The target, a MarR family transcriptional regulator from Paenibacillus, posed a mixed chemical problem. Its site combined a glycine-containing loop, where much of the available surface is backbone, with hydrophobic side chains scattered among acidic and basic ones. An antibody Fv had to fit against the loop while accommodating both kinds of charge. All structures here were computed, and every effect on binding is a prediction drawn from them.

Target sequence: MTRNDCTEQQILTLLNGLCNKIHHKFEHCTGISSSRLEILHELCGGIEVKQSMLQKHINIDNAAITRHLKQLEAEGMVTRRKNPDDNRETFVRLSDEGLEKIEGYKIEKENFIRQILKDFDDKEIPILADFLERMKHNISINKEL

Starting Fv: VH: EVQLQQSGAELVKPGASVKLSCTASGFTYTPPYFHWVKQRPEKGLEWIGRIDTQTGKTKYDPKFQDKATITADTSSNTAYLQLSSLTSEDTAVYYCAGLAVDTGYYWGQGTTLTVSS VL: DIQMTQSPASLSASVGETVTITCRASGNALNAVAWYQQKQGKSPQLLVYNANRLADGVPSRFSGSGSGTQYSLKINSLQPEDFGSYYCQHYTPYGWTFGGGTKLEIK

Binder residues are marked VH or VL and numbered sequentially along each chain, not by an antibody scheme; unmarked residues belong to the target. Each variant was built on, and compared with, the best design so far.

## Variant 1: VH 32 and 54

VH Pro32, which packed against target Glu48 and Arg93, was changed to Gln, and VH Gln54, which lay against Arg81, to Tyr. In this variant, the binder's predicted hold on the target was far weaker. No reliable bound arrangement emerged. Losing proline's constraint on CDR-H1 or crowding Arg81 with a ring could each have been responsible.

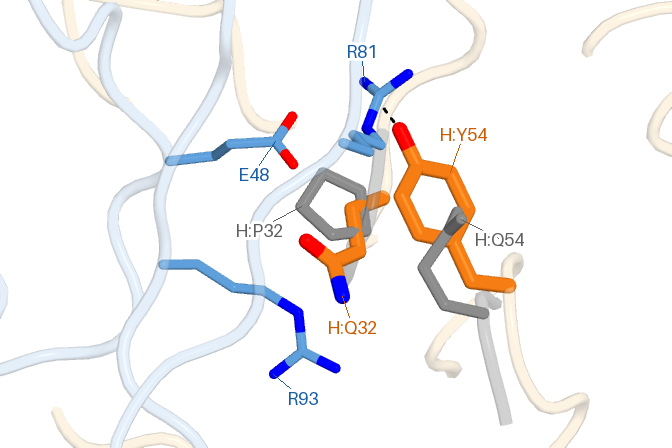
VH Pro32 to Gln and Gln54 to Tyr near target Glu48, Arg81 and Arg93, with old side chains gray, new ones orange and target residues blue. Dashes in these pictures mark polar contacts in a single prediction; some don't hold up in repeat predictions, and the text doesn't count them.

## Variant 2: VH 33 and VL 91

The edits were VH Tyr33 to Pro and VL Tyr91 to Phe. The former tyrosine touched Gly46 and hydrogen-bonded to Arg93; the latter rested on Gly45. Carrying both edits, the Fv was predicted to be a far weaker binder. It could not be placed with confidence. Proline removed a hydrogen-bonding group and may have distorted CDR-H1, although Phe may also have contributed.

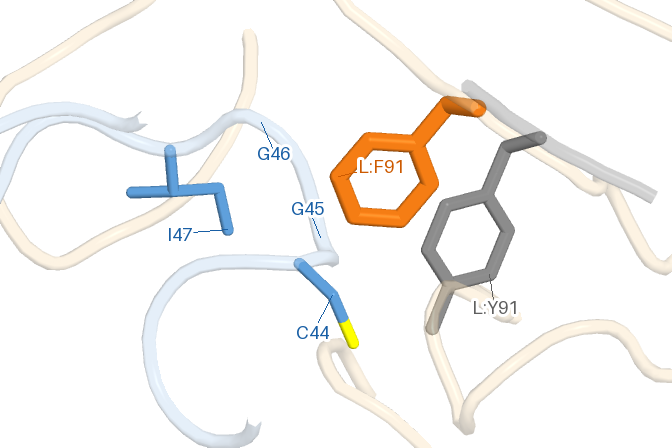
VL Tyr91 to Phe beside target Cys44, Gly45, Gly46 and Ile47.

## Variant 3: VL 91

VL Tyr91, in CDR-L3 against Gly45, was changed to His. Given this edit, the model expected improved binding, and it was kept. Histidine preserved the packing and added a hydrogen bond to the Gly45 backbone. Glycine has no side chain to engage, so a compact ring able to bond to the main chain plausibly suited it better.

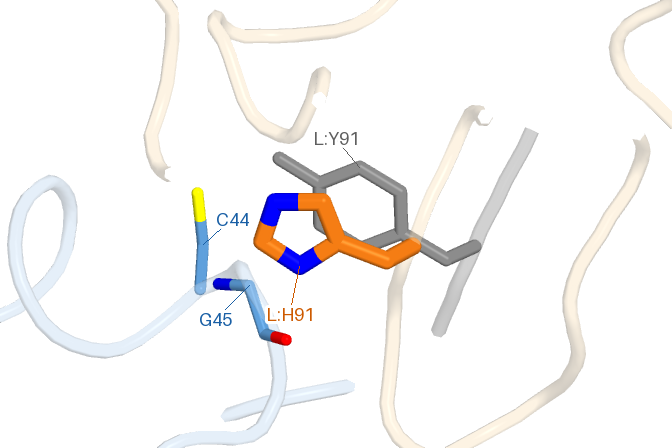
VL Tyr91 to His beside target Cys44 and Gly45.

## Variant 4: VH 99 and VL 30

VH Leu99, against Ile47 and Glu48, became Tyr, and VL Leu30, against Glu103 and Lys106, became Phe. The predicted verdict was a loss. VH Tyr99 kept the same partners, while VL Phe30 retained only Lys106. VH Asp102 lost its hydrogen bonds to the Glu48 and Lys50 backbone, suggesting that added bulk had shifted CDR-H3.

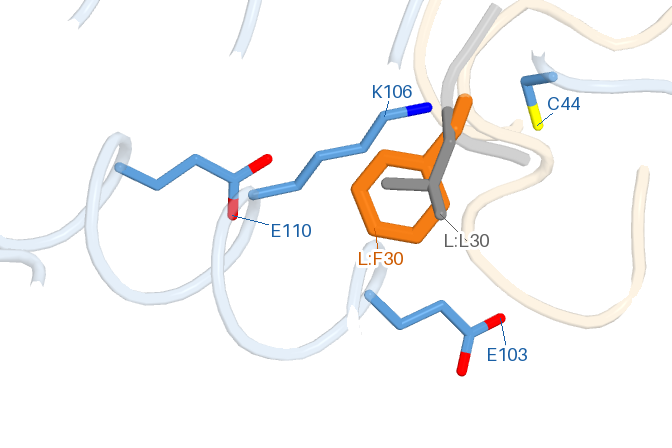
VL Leu30 to Phe near target Cys44, Glu103, Lys106 and Glu110.

## Variant 5: VH 28 and 99

VH Thr28, which packed on and hydrogen-bonded to Asp85, and VH Leu99, which contacted Ile47 and Glu48, both became Ser. Predicted binding improved, and both edits were carried forward. VH Ser28 kept the hydrogen bond. VH Ser99 only grazed Gly46, but VH Tyr105 now packed on Ile47 and bonded to the Gly45 backbone. The smaller residue at VH 99 may have made room for it, though neither edit was tested alone.

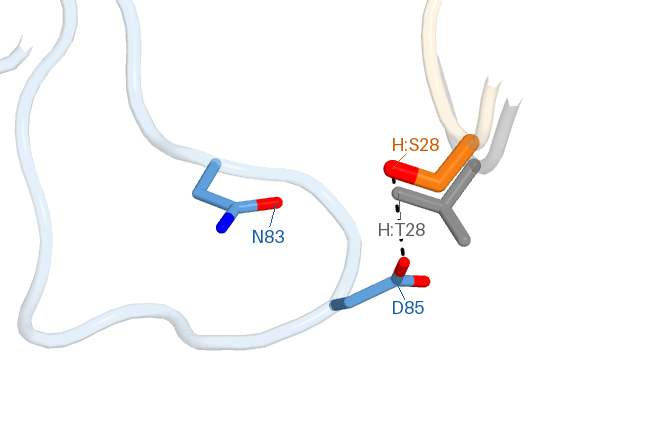
VH Thr28 to Ser near target Asn83 and Asp85.

## Variant 6: VH 100

VH Ala100, in marginal contact with Ile47 and Glu48, was changed to Lys. Versus the best design so far, this variant was modeled as an about equally good binder and was not adopted. Lysine merely brushed Ile47 and formed no salt bridge with Glu48, so its charge apparently went unused.

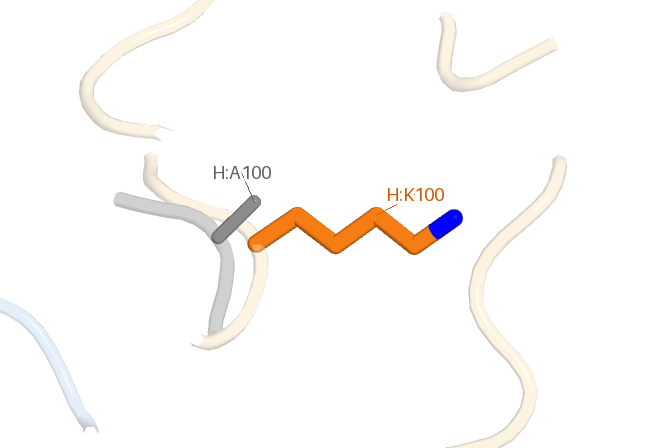
VH Ala100 to Lys, with no target residue close enough to be drawn.

## Variant 7: VH 101 and VL 93

VH Val101, nestled among Glu48, Val49, Lys50 and Phe91, became Leu. VL Pro93, against Gly46 and Leu99, became Ala. The variant's predicted hold was essentially unchanged, and the edits were dropped. VH Leu101 kept valine's partners, VL Ala93 made only faint contact, and VH Asp102 gained a salt bridge with Lys50. Small gains and losses may have canceled.

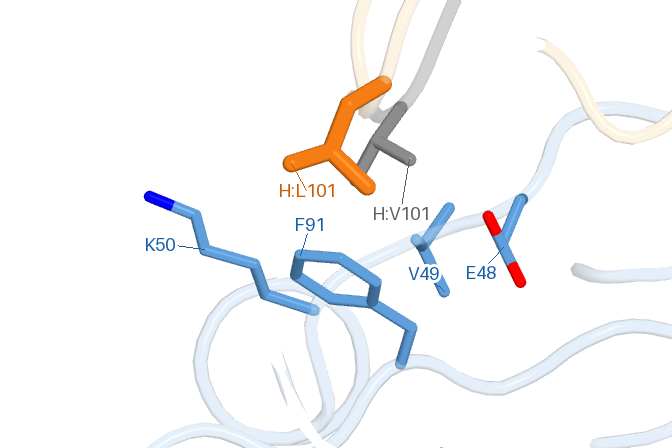
VH Val101 to Leu among target Glu48, Val49, Lys50 and Phe91.

## Variant 8: VH 29 and VL 92

VH Tyr29, against Pro84 and Phe91, was changed to Phe, and VL Thr92, at the fringe of Cys44 and Gly45, to Val. Carrying these, the Fv was predicted to bind much as before, and neither was kept. VH Phe29 held its contacts and added Arg81, while VL Val92 stayed peripheral. Both hydroxyls seemed dispensable, although VH Thr30 and VH Tyr33 lost hydrogen bonds to Arg81 and Arg93, respectively.

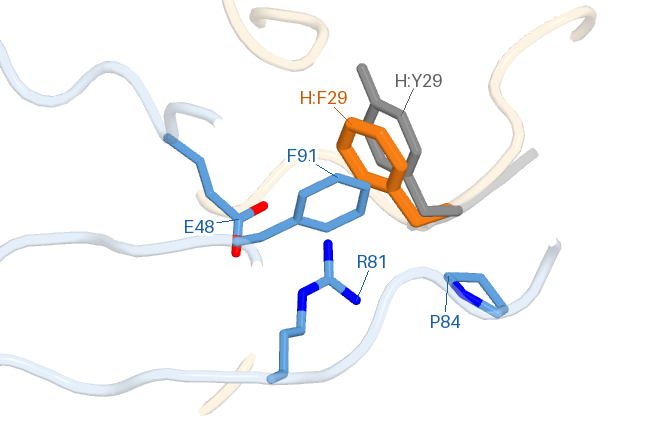
VH Tyr29 to Phe near target Glu48, Arg81, Pro84 and Phe91.

## Variant 9: VL 49

VL Tyr49, a framework residue lying against Ile47, was changed to Lys. Given this edit, the model expected diminished binding. Lysine made no lasting contact, and the bond between VH Tyr105 and Gly45 disappeared. A flexible, charged chain was probably a poor substitute for a ring covering hydrophobic Ile47.

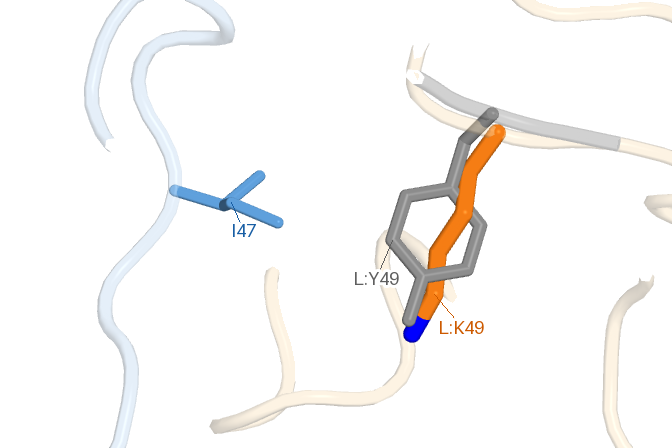
VL Tyr49 to Lys beside target Ile47.

## Variant 10: VH 101 and VL 91

VH Val101, in contact with Glu48, Val49, Lys50 and Phe91, became Phe. VL His91, bonded to Gly45, reverted to Tyr. The computed verdict was a large loss, with no dependable placement of the Fv. Because the starting design had docked with VL Tyr91, overfilling at VH 101 was the likelier cause, perhaps compounded by losing histidine's bond.

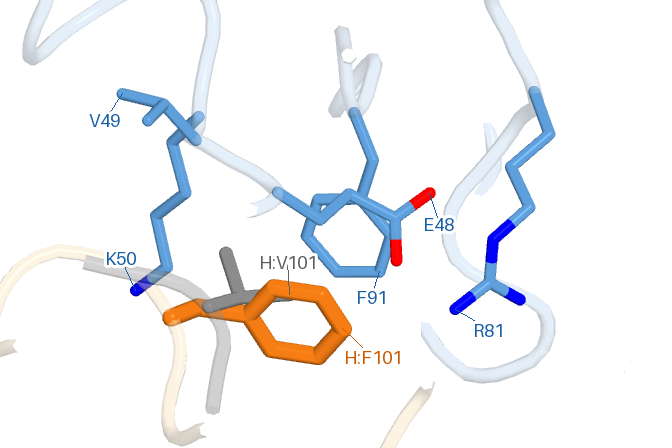
VH Val101 to Phe near target Glu48, Val49, Lys50, Arg81 and Phe91.

## Variant 11: VH 101 and 102

VH Val101 was changed to Lys and VH Asp102 to Val. Valine had packed on Glu48 through Lys50 and on Phe91; aspartate had bonded to the Glu48 and Lys50 backbone and touched Val49, Lys50 and Met53. Predicted binding worsened sharply, and no credible complex formed. Placing a positive charge near Lys50 while removing a negative one probably disfavored the fit, but the edits were not separated.

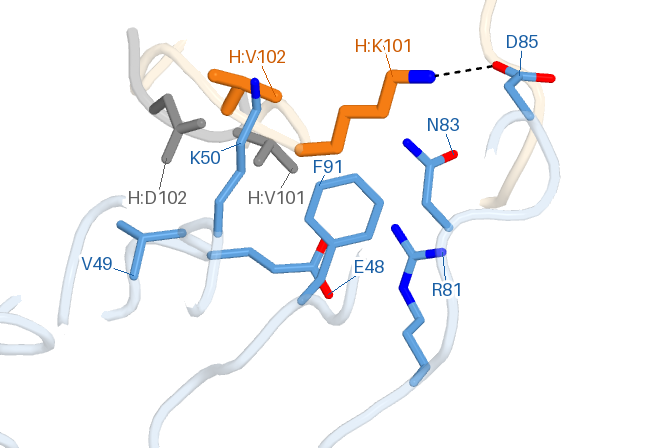
VH Val101 to Lys and Asp102 to Val near target Glu48, Val49, Lys50 and Phe91.

## Variant 12: VH 28 and 101

VH Ser28, hydrogen-bonded to Asp85, became Ile, and VH Val101, against Glu48 through Lys50 and Phe91, became Pro. Versus the best design so far, predicted binding was about equal, so neither edit stayed. VH Ile28 traded the bond for packing on Asn83, Pro84 and Phe91, while VH Pro101 retained Glu48 and Phe91. The new packing may have offset the lost contacts.

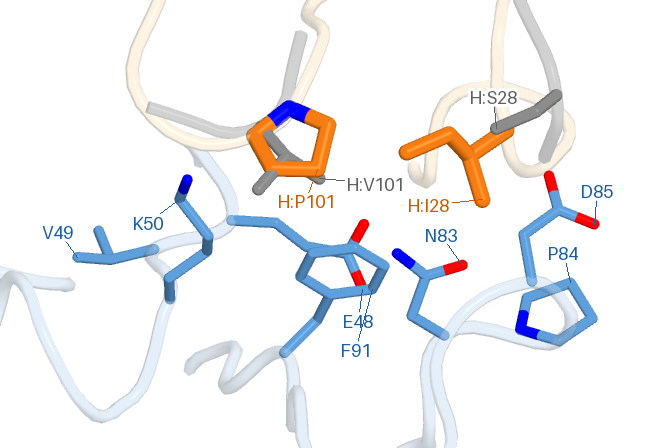
VH Ser28 to Ile and Val101 to Pro near target Glu48, Asn83, Pro84, Asp85 and Phe91.

## Variant 13: VH 29 and VL 93

VH Tyr29, against Pro84 and Phe91, was changed to Thr, and VL Pro93, against Gly46 and Leu99, to Glu. The modeled hold on the target was weaker. VH Thr29 no longer reached Phe91, VL Glu93 scarcely met the target, and hydrogen bonds to Asp85, Arg81 and Gly45 were lost elsewhere. Both edits put polar groups against nonpolar surface, a likely cost.

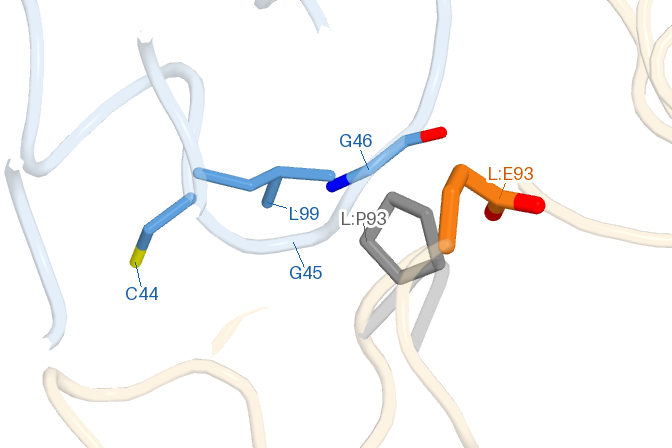
VL Pro93 to Glu near target Cys44, Gly45, Gly46 and Leu99.

## Variant 14: VH 105 and VL 93

VH Tyr105, bonded to Gly45 and packed on Ile47, became Thr. VL Pro93, against Gly46 and Leu99, became Leu. Carrying both, the Fv was predicted to be no different as a binder, and they were set aside. VH Thr105 lost touch with the target, while VL Leu93 kept proline's partners and added Leu94. That extra hydrophobic contact may have compensated.

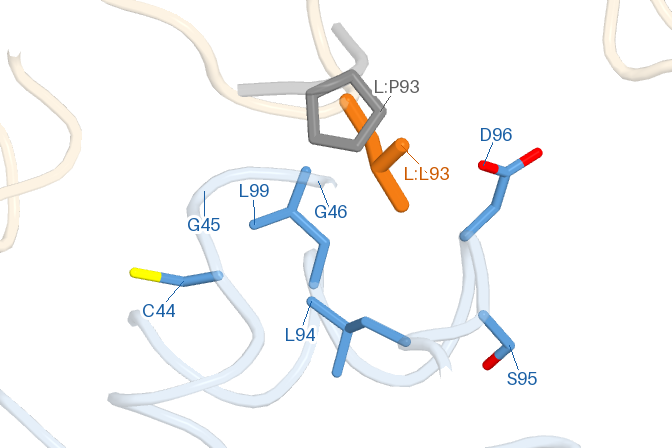
VL Pro93 to Leu near target Gly46, Leu94 and Leu99.

## Variant 15: VH 33 and VL 30

VH Tyr33, hydrogen-bonded to Arg93, was changed to Ala, and VL Leu30, against Lys106, to Phe. Given these edits, the model expected diminished binding. VH Ala33 made no persistent contact, whereas VL Phe30 spread across His41, Cys44, Ile102 and Lys106. The lost Arg93 bond was a plausible cause, but VL Phe30 had also appeared in variant 4 and could not be cleared.

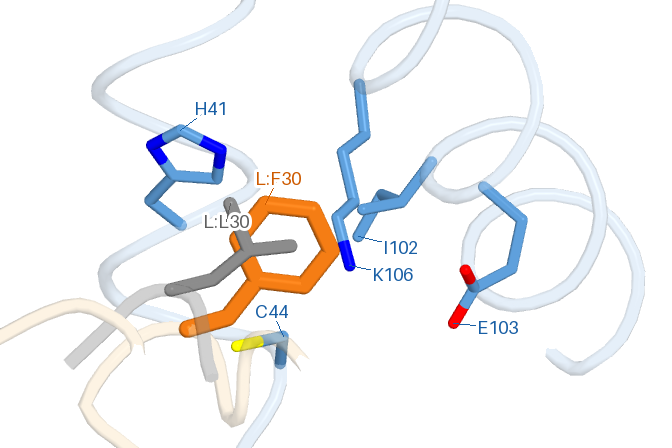
VL Leu30 to Phe among target His41, Cys44, Ile102, Glu103 and Lys106.

## Variant 16: VH 99

VH Ser99, which only skimmed Gly46, became Glu. The predicted verdict was a loss. Glutamate packed on Ile47 and bonded to the Glu48 backbone, but VH Tyr105 lost its bond to Gly45 and VH Gln54 its bond to Arg93. As with Leu and Tyr here, a larger side chain may have hindered the loop's fit; negative charge near Glu48 may have added to the cost.

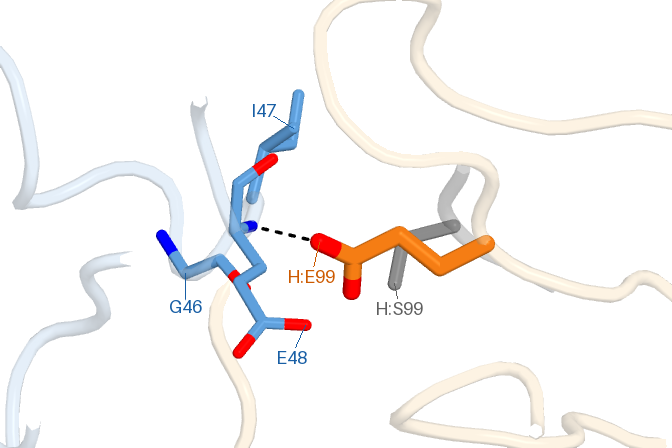
VH Ser99 to Glu beside target Gly46, Ile47 and Glu48.

## Variant 17: VH 103 and VL 94

VH Thr103, which had no stable contact, and VL Tyr94, which packed on Leu99 and Glu100 and hydrogen-bonded to Glu100 and the Asp96 backbone, both became Ser. Predicted binding improved, and both edits were kept. VH Ser103 remained uninvolved, VL Ser94 just reached Leu99, and VL Ala32 gained contact with Cys44. These contacts did not readily explain the gain, and neither edit could be credited alone.

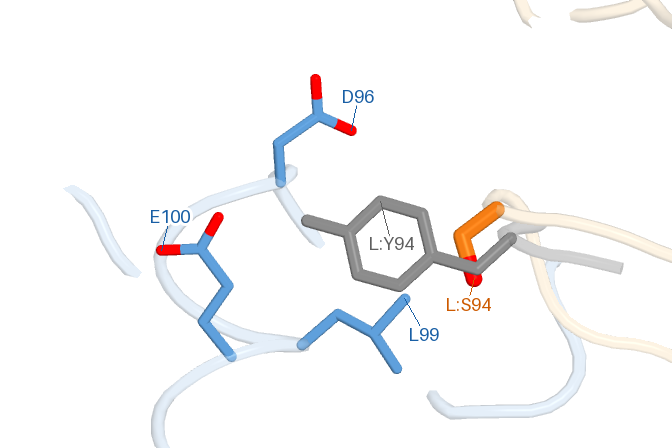
VL Tyr94 to Ser near target Asp96, Leu99 and Glu100.

## Final design and site preferences

Variant 17 was the best design overall, combining VH Thr28, Leu99 and Thr103 to Ser with VL Tyr91 to His and Tyr94 to Ser. It was predicted to bind far better than the start, with moderate confidence in the modeled interface.

Final Fv: VH: EVQLQQSGAELVKPGASVKLSCTASGFSYTPPYFHWVKQRPEKGLEWIGRIDTQTGKTKYDPKFQDKATITADTSSNTAYLQLSSLTSEDTAVYYCAGSAVDSGYYWGQGTTLTVSS VL: DIQMTQSPASLSASVGETVTITCRASGNALNAVAWYQQKQGKSPQLLVYNANRLADGVPSRFSGSGSGTQYSLKINSLQPEDFGSYYCQHHTPSGWTFGGGTKLEIK

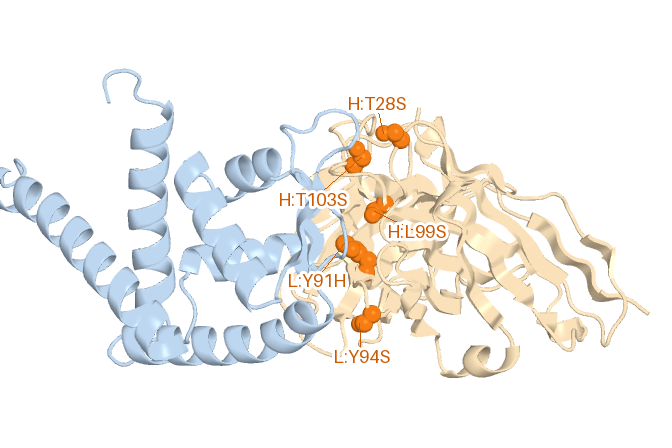
The final complex, with the target pale blue, the binder pale orange and side chains differing from the start as orange spheres.

The predictions favored close engagement of the target's Gly45 to Lys50 loop: His at VL 91 and Asp at VH 102 for backbone hydrogen bonds, an aromatic ring at VL 49 against Ile47, and a small residue at VH 99. Modest nonpolar side chains suited VH 101 and VL 93, and a ring at VH 29 suited Pro84 and Phe91. Around the loop, the favored design paired VH Tyr33, Asp52 and Gln54 with Arg93, VH Arg50 with Asp96, and VL Arg53 with Glu42, although these pairings were not tested singly.

The clearest edits to avoid were Lys at VL 49 and Glu at VH 99. Paired edits also cautioned against Phe or Lys at VH 101, Glu at VL 93, Phe at VL 30, and replacing VH Pro32, Tyr33, Gln54 or Asp102. Overall, the predictions favored compact side chains that fit the loop over larger ones that simply added contacts.